User: Which surface does this nanobody cover on its target, ferrous iron transport protein A from Helicobacter?

Target: MTLYEGKKGNNYKITALKTTDTAIKYRLISMGIYKNAQVKLCNHTLKKSTLSVLVGGVQVALRDSEAREIEVCAV

Starting nanobody: QVQLVESGGGLVQAEGSLRLSCLVSGDGVVFPLIGWYRQAPGKQREFVARINMYDRTIYADSVRGRFTISKDNSKKTLYLQMGSLQPEDTAVYYCRLMNEEDYWGQGTQVTVSS

Here is the predicted structure of the unmutated complex.
């Protein structure tokens, strides 16, 4: 599953970053979004096509297109 | 192939200072996220500090105000300036590079005597 399909309030472990764009991949990693990191889905705003996650105690905003490229598993 | 080599560890008295270095070798290595972890005897490895490619830093609460992380991209080197050292800072300190892979150095021993 991808982070885009995640449920509000649930915790996930990142299993892969699927994007082929290295600039996007490094931006995600720089925010703490890397393989085996844990994230909590905080909110998903369909109007603005964004979601927010809590990672390492910091809230990070992601676009829906980015979230579809992040593979996760439930924890 | 990427290698991380820590240096600068040693024996220091309490309230002393020490500067660690981590040299990253490998062609074309990018540093999206790089940091320091430590492991004291009988304890789990714990986060110390990290710095990202935009120079944003995060510190563990236990070291905030005493340690400063920095990097020199041209020298492919990560630094940790440790001040006001206490015996509980005694540990093996590891450099960790997170890019598409997860790389660890072999560690450098820091021993703080009372």
């Amino acid at each position: 599953m991808t982070l885009y399909e995640g449920k509000k309030g649930n915790n996930y472990k990142i299993t892969a970053l699927k994007t082929t764009d290295t600039a996007i991949k490094y931006r995600l990693i720089s925010m703490g979004i890397y393989k085996n990191a844990q994230v909590k889905l905080c909110n998903h705003t369909l109007k603005k096509s964004t979601l927010s996650v809590l990672v390492g105690g910091v809230q990070v905003a992601l676009r829906d297109s980015e979230a579809r490229e992040i593979e996760v598993c439930a924890v | 192939q990427v290698q991380l080599v820590e240096s600068g560890g040693g024996l220091v008295q309490a309230e002393g200072s020490l500067r660690l270095s981590c040299l990253v070798s490998g062609d074309g290595v990018v540093f999206p996220l790089i940091g320091w972890y430590r492991q004291a005897p009988g304890k789990q490895r714990e986060f110390v500090a990290r710095i990202n490619m935009y120079d944003r830093t995060i510190y563990a609460d236990s070291v905030r105000g005493r340690f400063t992380i920095s990097k020199d991209n041209s020298k492919k080197t990560l630094y940790l300036q440790m001040g006001s050292l206490q015996p509980e800072d005694t540990a093996v300190y590891y450099c960790r590079l997170m890019n598409e892979e997860d790389y660890w150095g072999q560690g450098t021993q820091v021993t703080v005597s009372s």

Advisor: It covers a helix bearing target K25, Y26, I29 and S30, along with target Y34 in a loop and V58 on a strand. The binder's CDR1 lies across the helix, CDR2 gathers around target S30, and CDR3 reaches target K25, Y26 and Y34. Numbering is sequential along each chain, with no antibody scheme applied. All structures and outcomes here are computed predictions, plausible but untested by experiment.

User: Tell me plainly whether M98->Y in the binder helps or harms binding.

Advisor: Neither, really: predicted binding is about the same. In this CDR3 position, tyrosine rests against target Y34 just as methionine does. Binder E100 gains a salt bridge to target K25, without evident benefit. The starting design remains the reference, the best design so far, on which each variant is built.

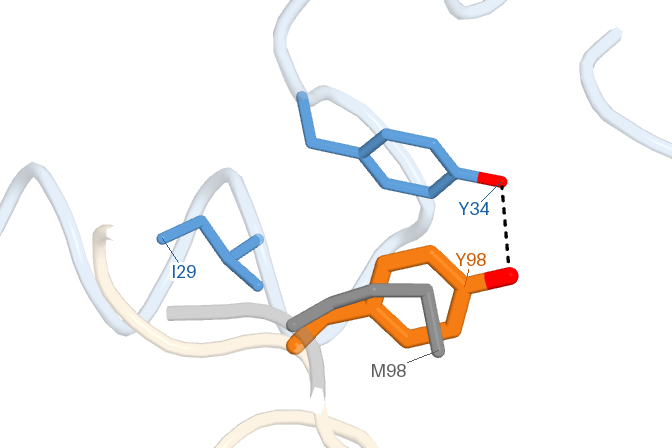
M98->Y is shown beside target I29 and Y34, with the old side chain gray, the new one orange and target residues blue. In every panel, a dashed line is a polar contact in that particular model; the text counts only contacts that most of the models share.

User: Does the M98->V variant retain, exceed or fall short of the reference's binding?

Advisor: It is predicted to exceed it. Valine keeps the contact with target Y34 and adds target I29, while binder R96 gains a hydrogen bond to Y34. A short, branched hydrophobic side chain may fit between these target residues better than a long one. This variant becomes the reference.

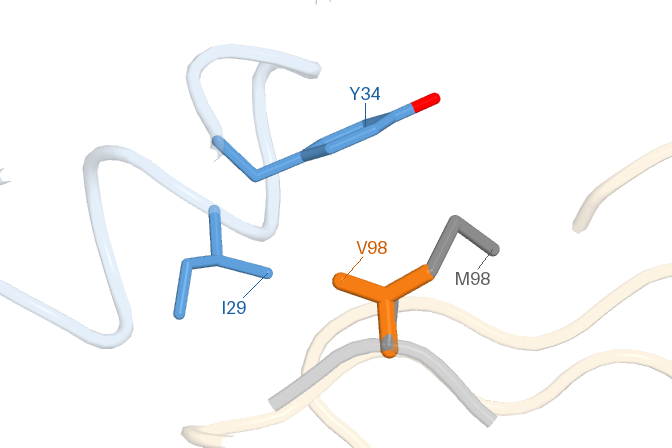
M98->V is shown with target I29 and Y34.

User: Does I58->L + E100->D improve binding, or is it a liability?

Advisor: It improves predicted binding. In CDR2, leucine meets target V58 as isoleucine does. In CDR3, glutamate simply lies against target K25 and Y26, whereas aspartate forms a salt bridge with K25 and a hydrogen bond with Y26. Binder L33 also gains contact with target S30. The shorter acid may place its charge better, though neither substitution can take the credit alone. Both carry forward into the reference.

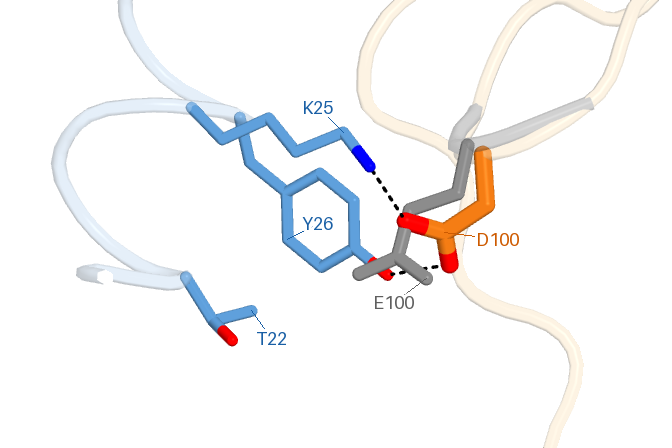
E100->D is shown with target T22, K25 and Y26.

User: True or false: D100->Y would cost the binder some of its binding.

Advisor: True, and the predicted loss is large. Tyrosine touches target K25 and hydrogen bonds to target T22, but gives up the salt bridge and the bond to target Y26. Binder L33 also loses target S30. A bulky neutral ring seems a poor replacement for a small acid beside a lysine.

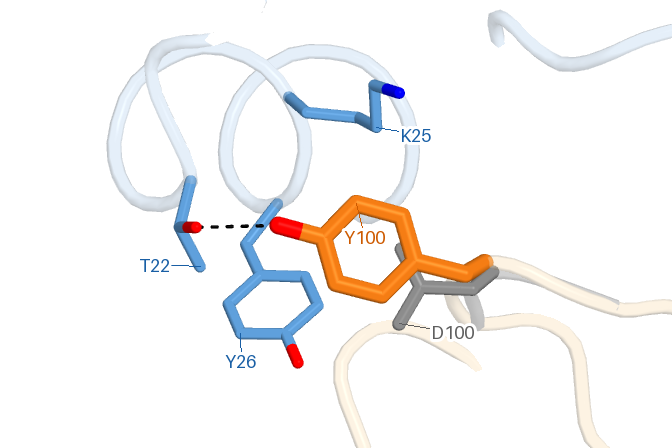
D100->Y is shown with target T22, K25 and Y26.

User: Which direction does binding move with N52->H?

Advisor: Sharply downward, in the prediction. Binder N52, in CDR2, hydrogen bonds to the backbone of target S30. Histidine still touches that serine but loses the bond, and binder Y54 loses its contact there too. The larger ring probably disturbs the loop's close fit against the helix.

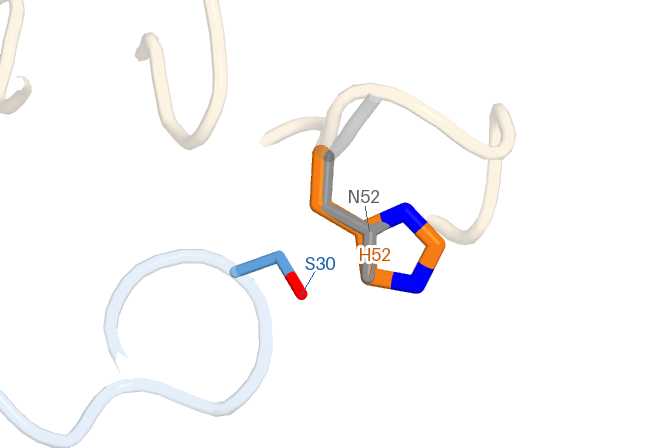
N52->H is shown with target S30.

User: What is your verdict on V98->I + D100->H: a help, a hindrance or neither?

Advisor: A hindrance to predicted binding. Isoleucine keeps valine's contacts with target I29 and Y34, but histidine only grazes target K25 and Y26, without aspartate's salt bridge or hydrogen bond. Binder R96 loses its bond to Y34, and binder L33 and L58 part from target S30 and V58, respectively. Losing the acid is a likely cause, although isoleucine may contribute.

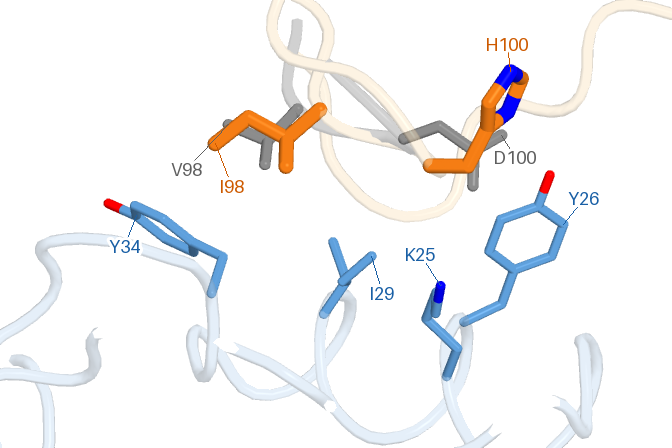
V98->I + D100->H is shown with target K25, Y26, I29 and Y34.

User: Tell me whether P32->F + L33->F helps or harms.

Advisor: It harms predicted binding severely. In the reference, these CDR1 residues together cover target Y26, I29, S30 and Y34. The variant cannot be placed reliably on the target, so no new contacts explain the result. Two aromatic rings may be too bulky for the middle of the interface.

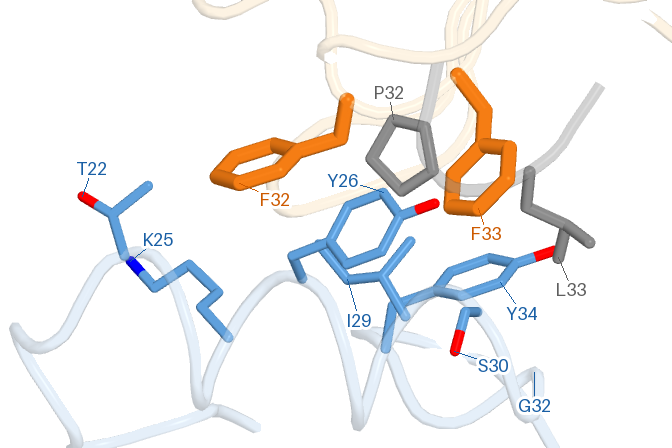
P32->F + L33->F is shown with target T22, K25, Y26, I29, S30, G32 and Y34.

User: Determine whether L33->M retains, exceeds or falls short of the reference's binding.

Advisor: It is predicted to fall far short. Leucine touches target I29, S30 and Y34, while methionine keeps only Y34, and binder R96 no longer nestles against that ring. Both side chains are hydrophobic, which suggests that leucine's forked shape matters for spanning the helix and the loop.

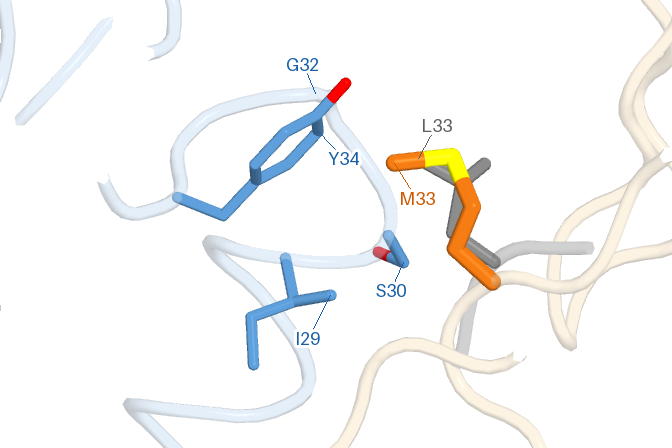
L33->M is shown with target I29, S30, G32 and Y34.

User: Is L33->I + D100->S an improvement or a liability?

Advisor: A serious liability for predicted binding. Isoleucine holds target I29 and Y34 but loses S30. Serine merely brushes target K25, Y26 and I29, and has no charge for a salt bridge. Binder R96 also loses both its hydrogen bond and its close fit with Y34. Either substitution could be responsible, or both.

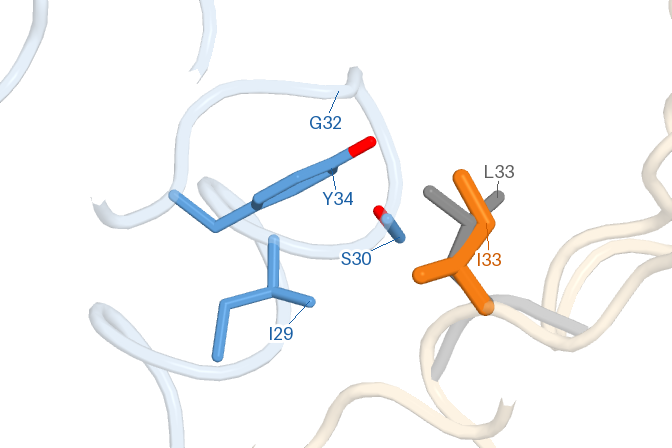
L33->I is shown with target I29, S30, G32 and Y34.

User: True or false: N52->D would cost some binding.

Advisor: False; predicted binding is retained, and the reference keeps N52. Aspartate stays against target S30 without the backbone hydrogen bond, while binder R56 gains a bond to that serine. This may compensate. Since histidine and aspartate both lose the original bond, their different outcomes may also reflect aspartate's similarity to asparagine in size.

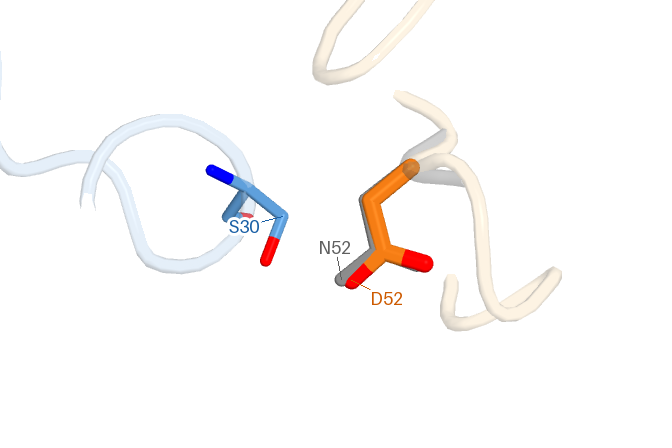
N52->D is shown with target S30.

User: Which way does binding move with V98->M + D100->E?

Advisor: Predicted binding drops a long way. Both positions return to their starting residues. Methionine keeps target Y34 but loses I29, and glutamate touches target K25 and Y26 without the salt bridge or hydrogen bond. Binder L33 loses target S30, and binder R96 its bond to Y34. Binder L58 is still present, so the shorter CDR3 pair appears valuable in its own right.

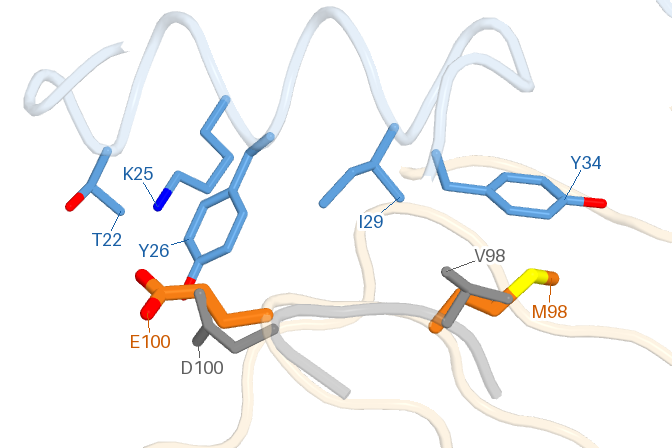
V98->M + D100->E is shown with target T22, K25, Y26, I29 and Y34.

User: Is Y54->K a help, a hindrance or neither?

Advisor: A hindrance, as modelled. The CDR2 tyrosine leans on target S30, whereas lysine finds no lasting contact with the target. A flexible, charged chain probably cannot replace the broad surface of a ring.

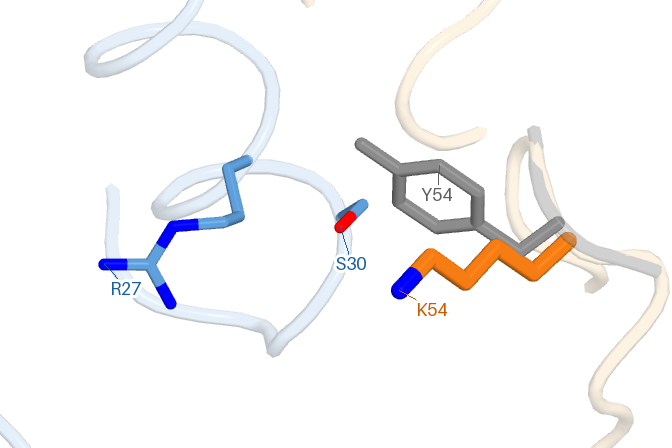
Y54->K is shown with target R27 and S30.

User: Plainly, does Y54->W + L58->V help or harm?

Advisor: It does great harm to predicted binding. Tryptophan keeps target S30 and adds R27, but the binder's new valine only skims target G56 and V58, where leucine sits against the latter. Binder L33 loses target S30, and binder M53 loses target Y26. The larger ring may shift CDR2, or valine may be too short; this variant cannot separate the two.

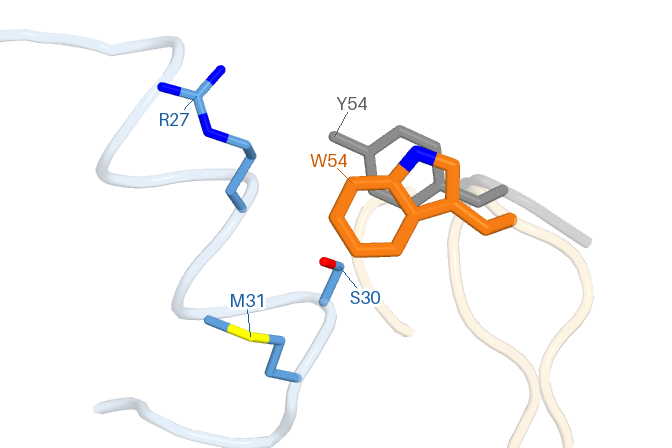
Y54->W is shown with target R27, S30 and M31.

User: Does L33->N + M53->I match, exceed or fall short of the reference?

Advisor: Its predicted binding falls far short. In the reference, binder L33 meets target I29, S30 and Y34, and binder M53, in CDR2, meets target Y26 and S30. The variant has no dependable bound arrangement to interpret. A polar amide may be unwelcome in leucine's largely hydrophobic site, but isoleucine could also be at fault.

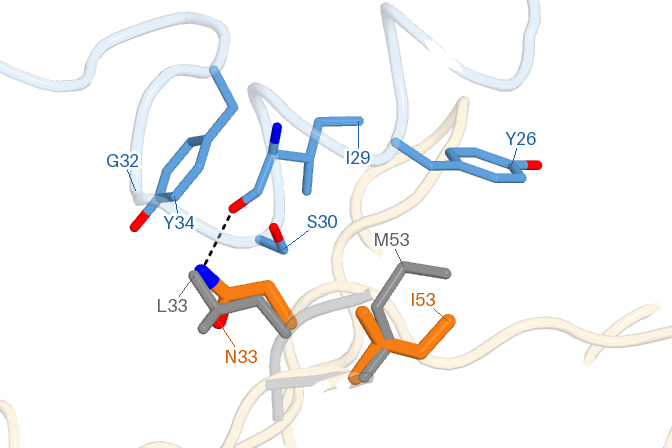
L33->N + M53->I is shown with target Y26, I29, S30, G32 and Y34.

User: Does V30->M + R96->I improve binding, or is it a liability?

Advisor: It is predicted to be a major liability. In CDR1, methionine keeps valine's contact with target Y26. In CDR3, isoleucine loses arginine's hydrogen bond and contact with target Y34. Binder N99 picks up target Y26, but binder L33 and L58 lose target S30 and V58, respectively. Removing arginine is a plausible cause, though its effect is not isolated.

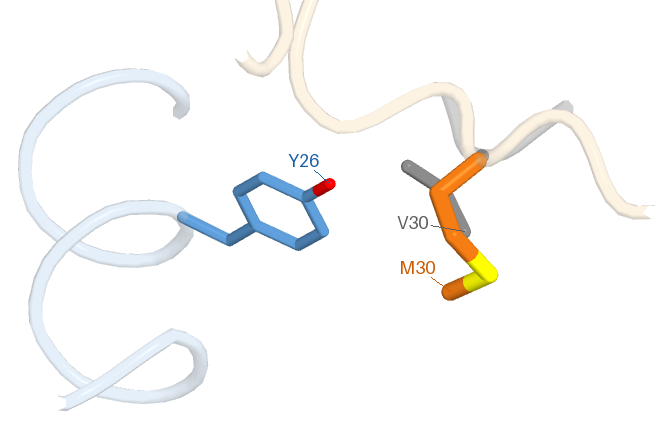
V30->M is shown with target Y26.

User: True or false: P32->V would cost the binder some binding.

Advisor: False; it gains predicted binding. Valine keeps proline's contacts with target Y26 and I29 and adds target S30, although binder M53 loses that serine. A small branched side chain in this part of CDR1 may follow the helix surface more closely than proline's ring. This variant becomes the reference.

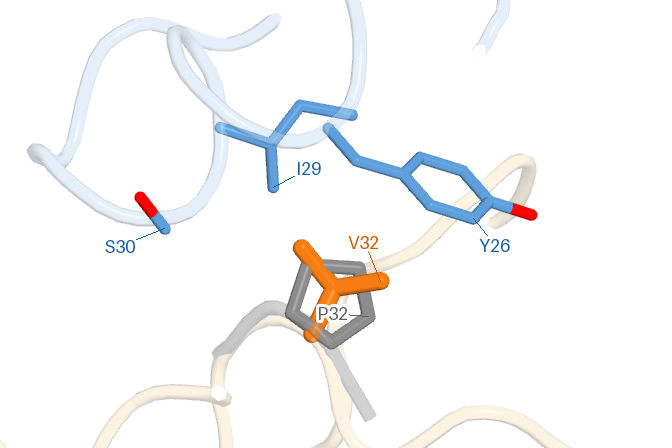
P32->V is shown with target Y26, I29 and S30.

User: Which design is best overall?

Advisor: The one carrying P32->V + I58->L + M98->V + E100->D. It is predicted to bind far better than the starting nanobody, and its interface is modelled with confidence.

Final nanobody: QVQLVESGGGLVQAEGSLRLSCLVSGDGVVFVLIGWYRQAPGKQREFVARINMYDRTLYADSVRGRFTISKDNSKKTLYLQMGSLQPEDTAVYYCRLVNDEDYWGQGTQVTVSS

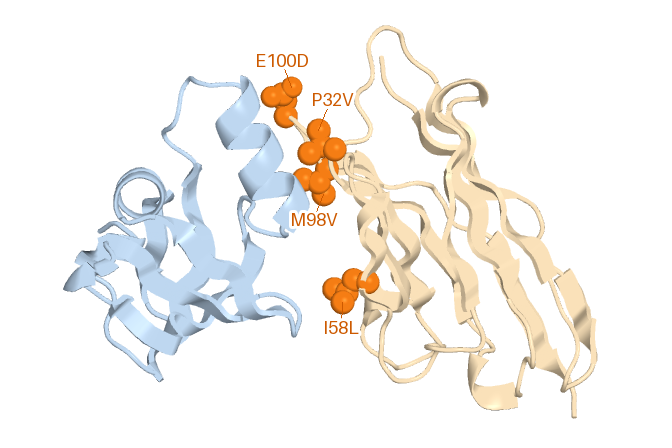
The whole final complex is shown with the target pale blue, the binder pale orange and the side chains that differ from the start as orange spheres.

User: What does this target want from a binder?

Advisor: The predictions favor a compact, branched hydrophobic center, with binder V32, L33 and V98 around target I29. Polar contacts flank it: binder D100 pairs a short acid with target K25 and Y26, and binder R96 hydrogen bonds to target Y34.

Around target S30, they favor asparagine or aspartate at binder position 52, and tyrosine over lysine at 54. Binder V30 and M53 add hydrophobic contact with target Y26, binder L58 meets target V58, and binder R50 hydrogen bonds to the backbone of target M31.

They argue against methionine at binder position 33, histidine at 52 and tyrosine at 100. Paired phenylalanines at 32 and 33 also fare poorly, as do other replacements of L33 or D100, removal of R96, and Y54->W + L58->V, although that evidence comes only from combined substitutions.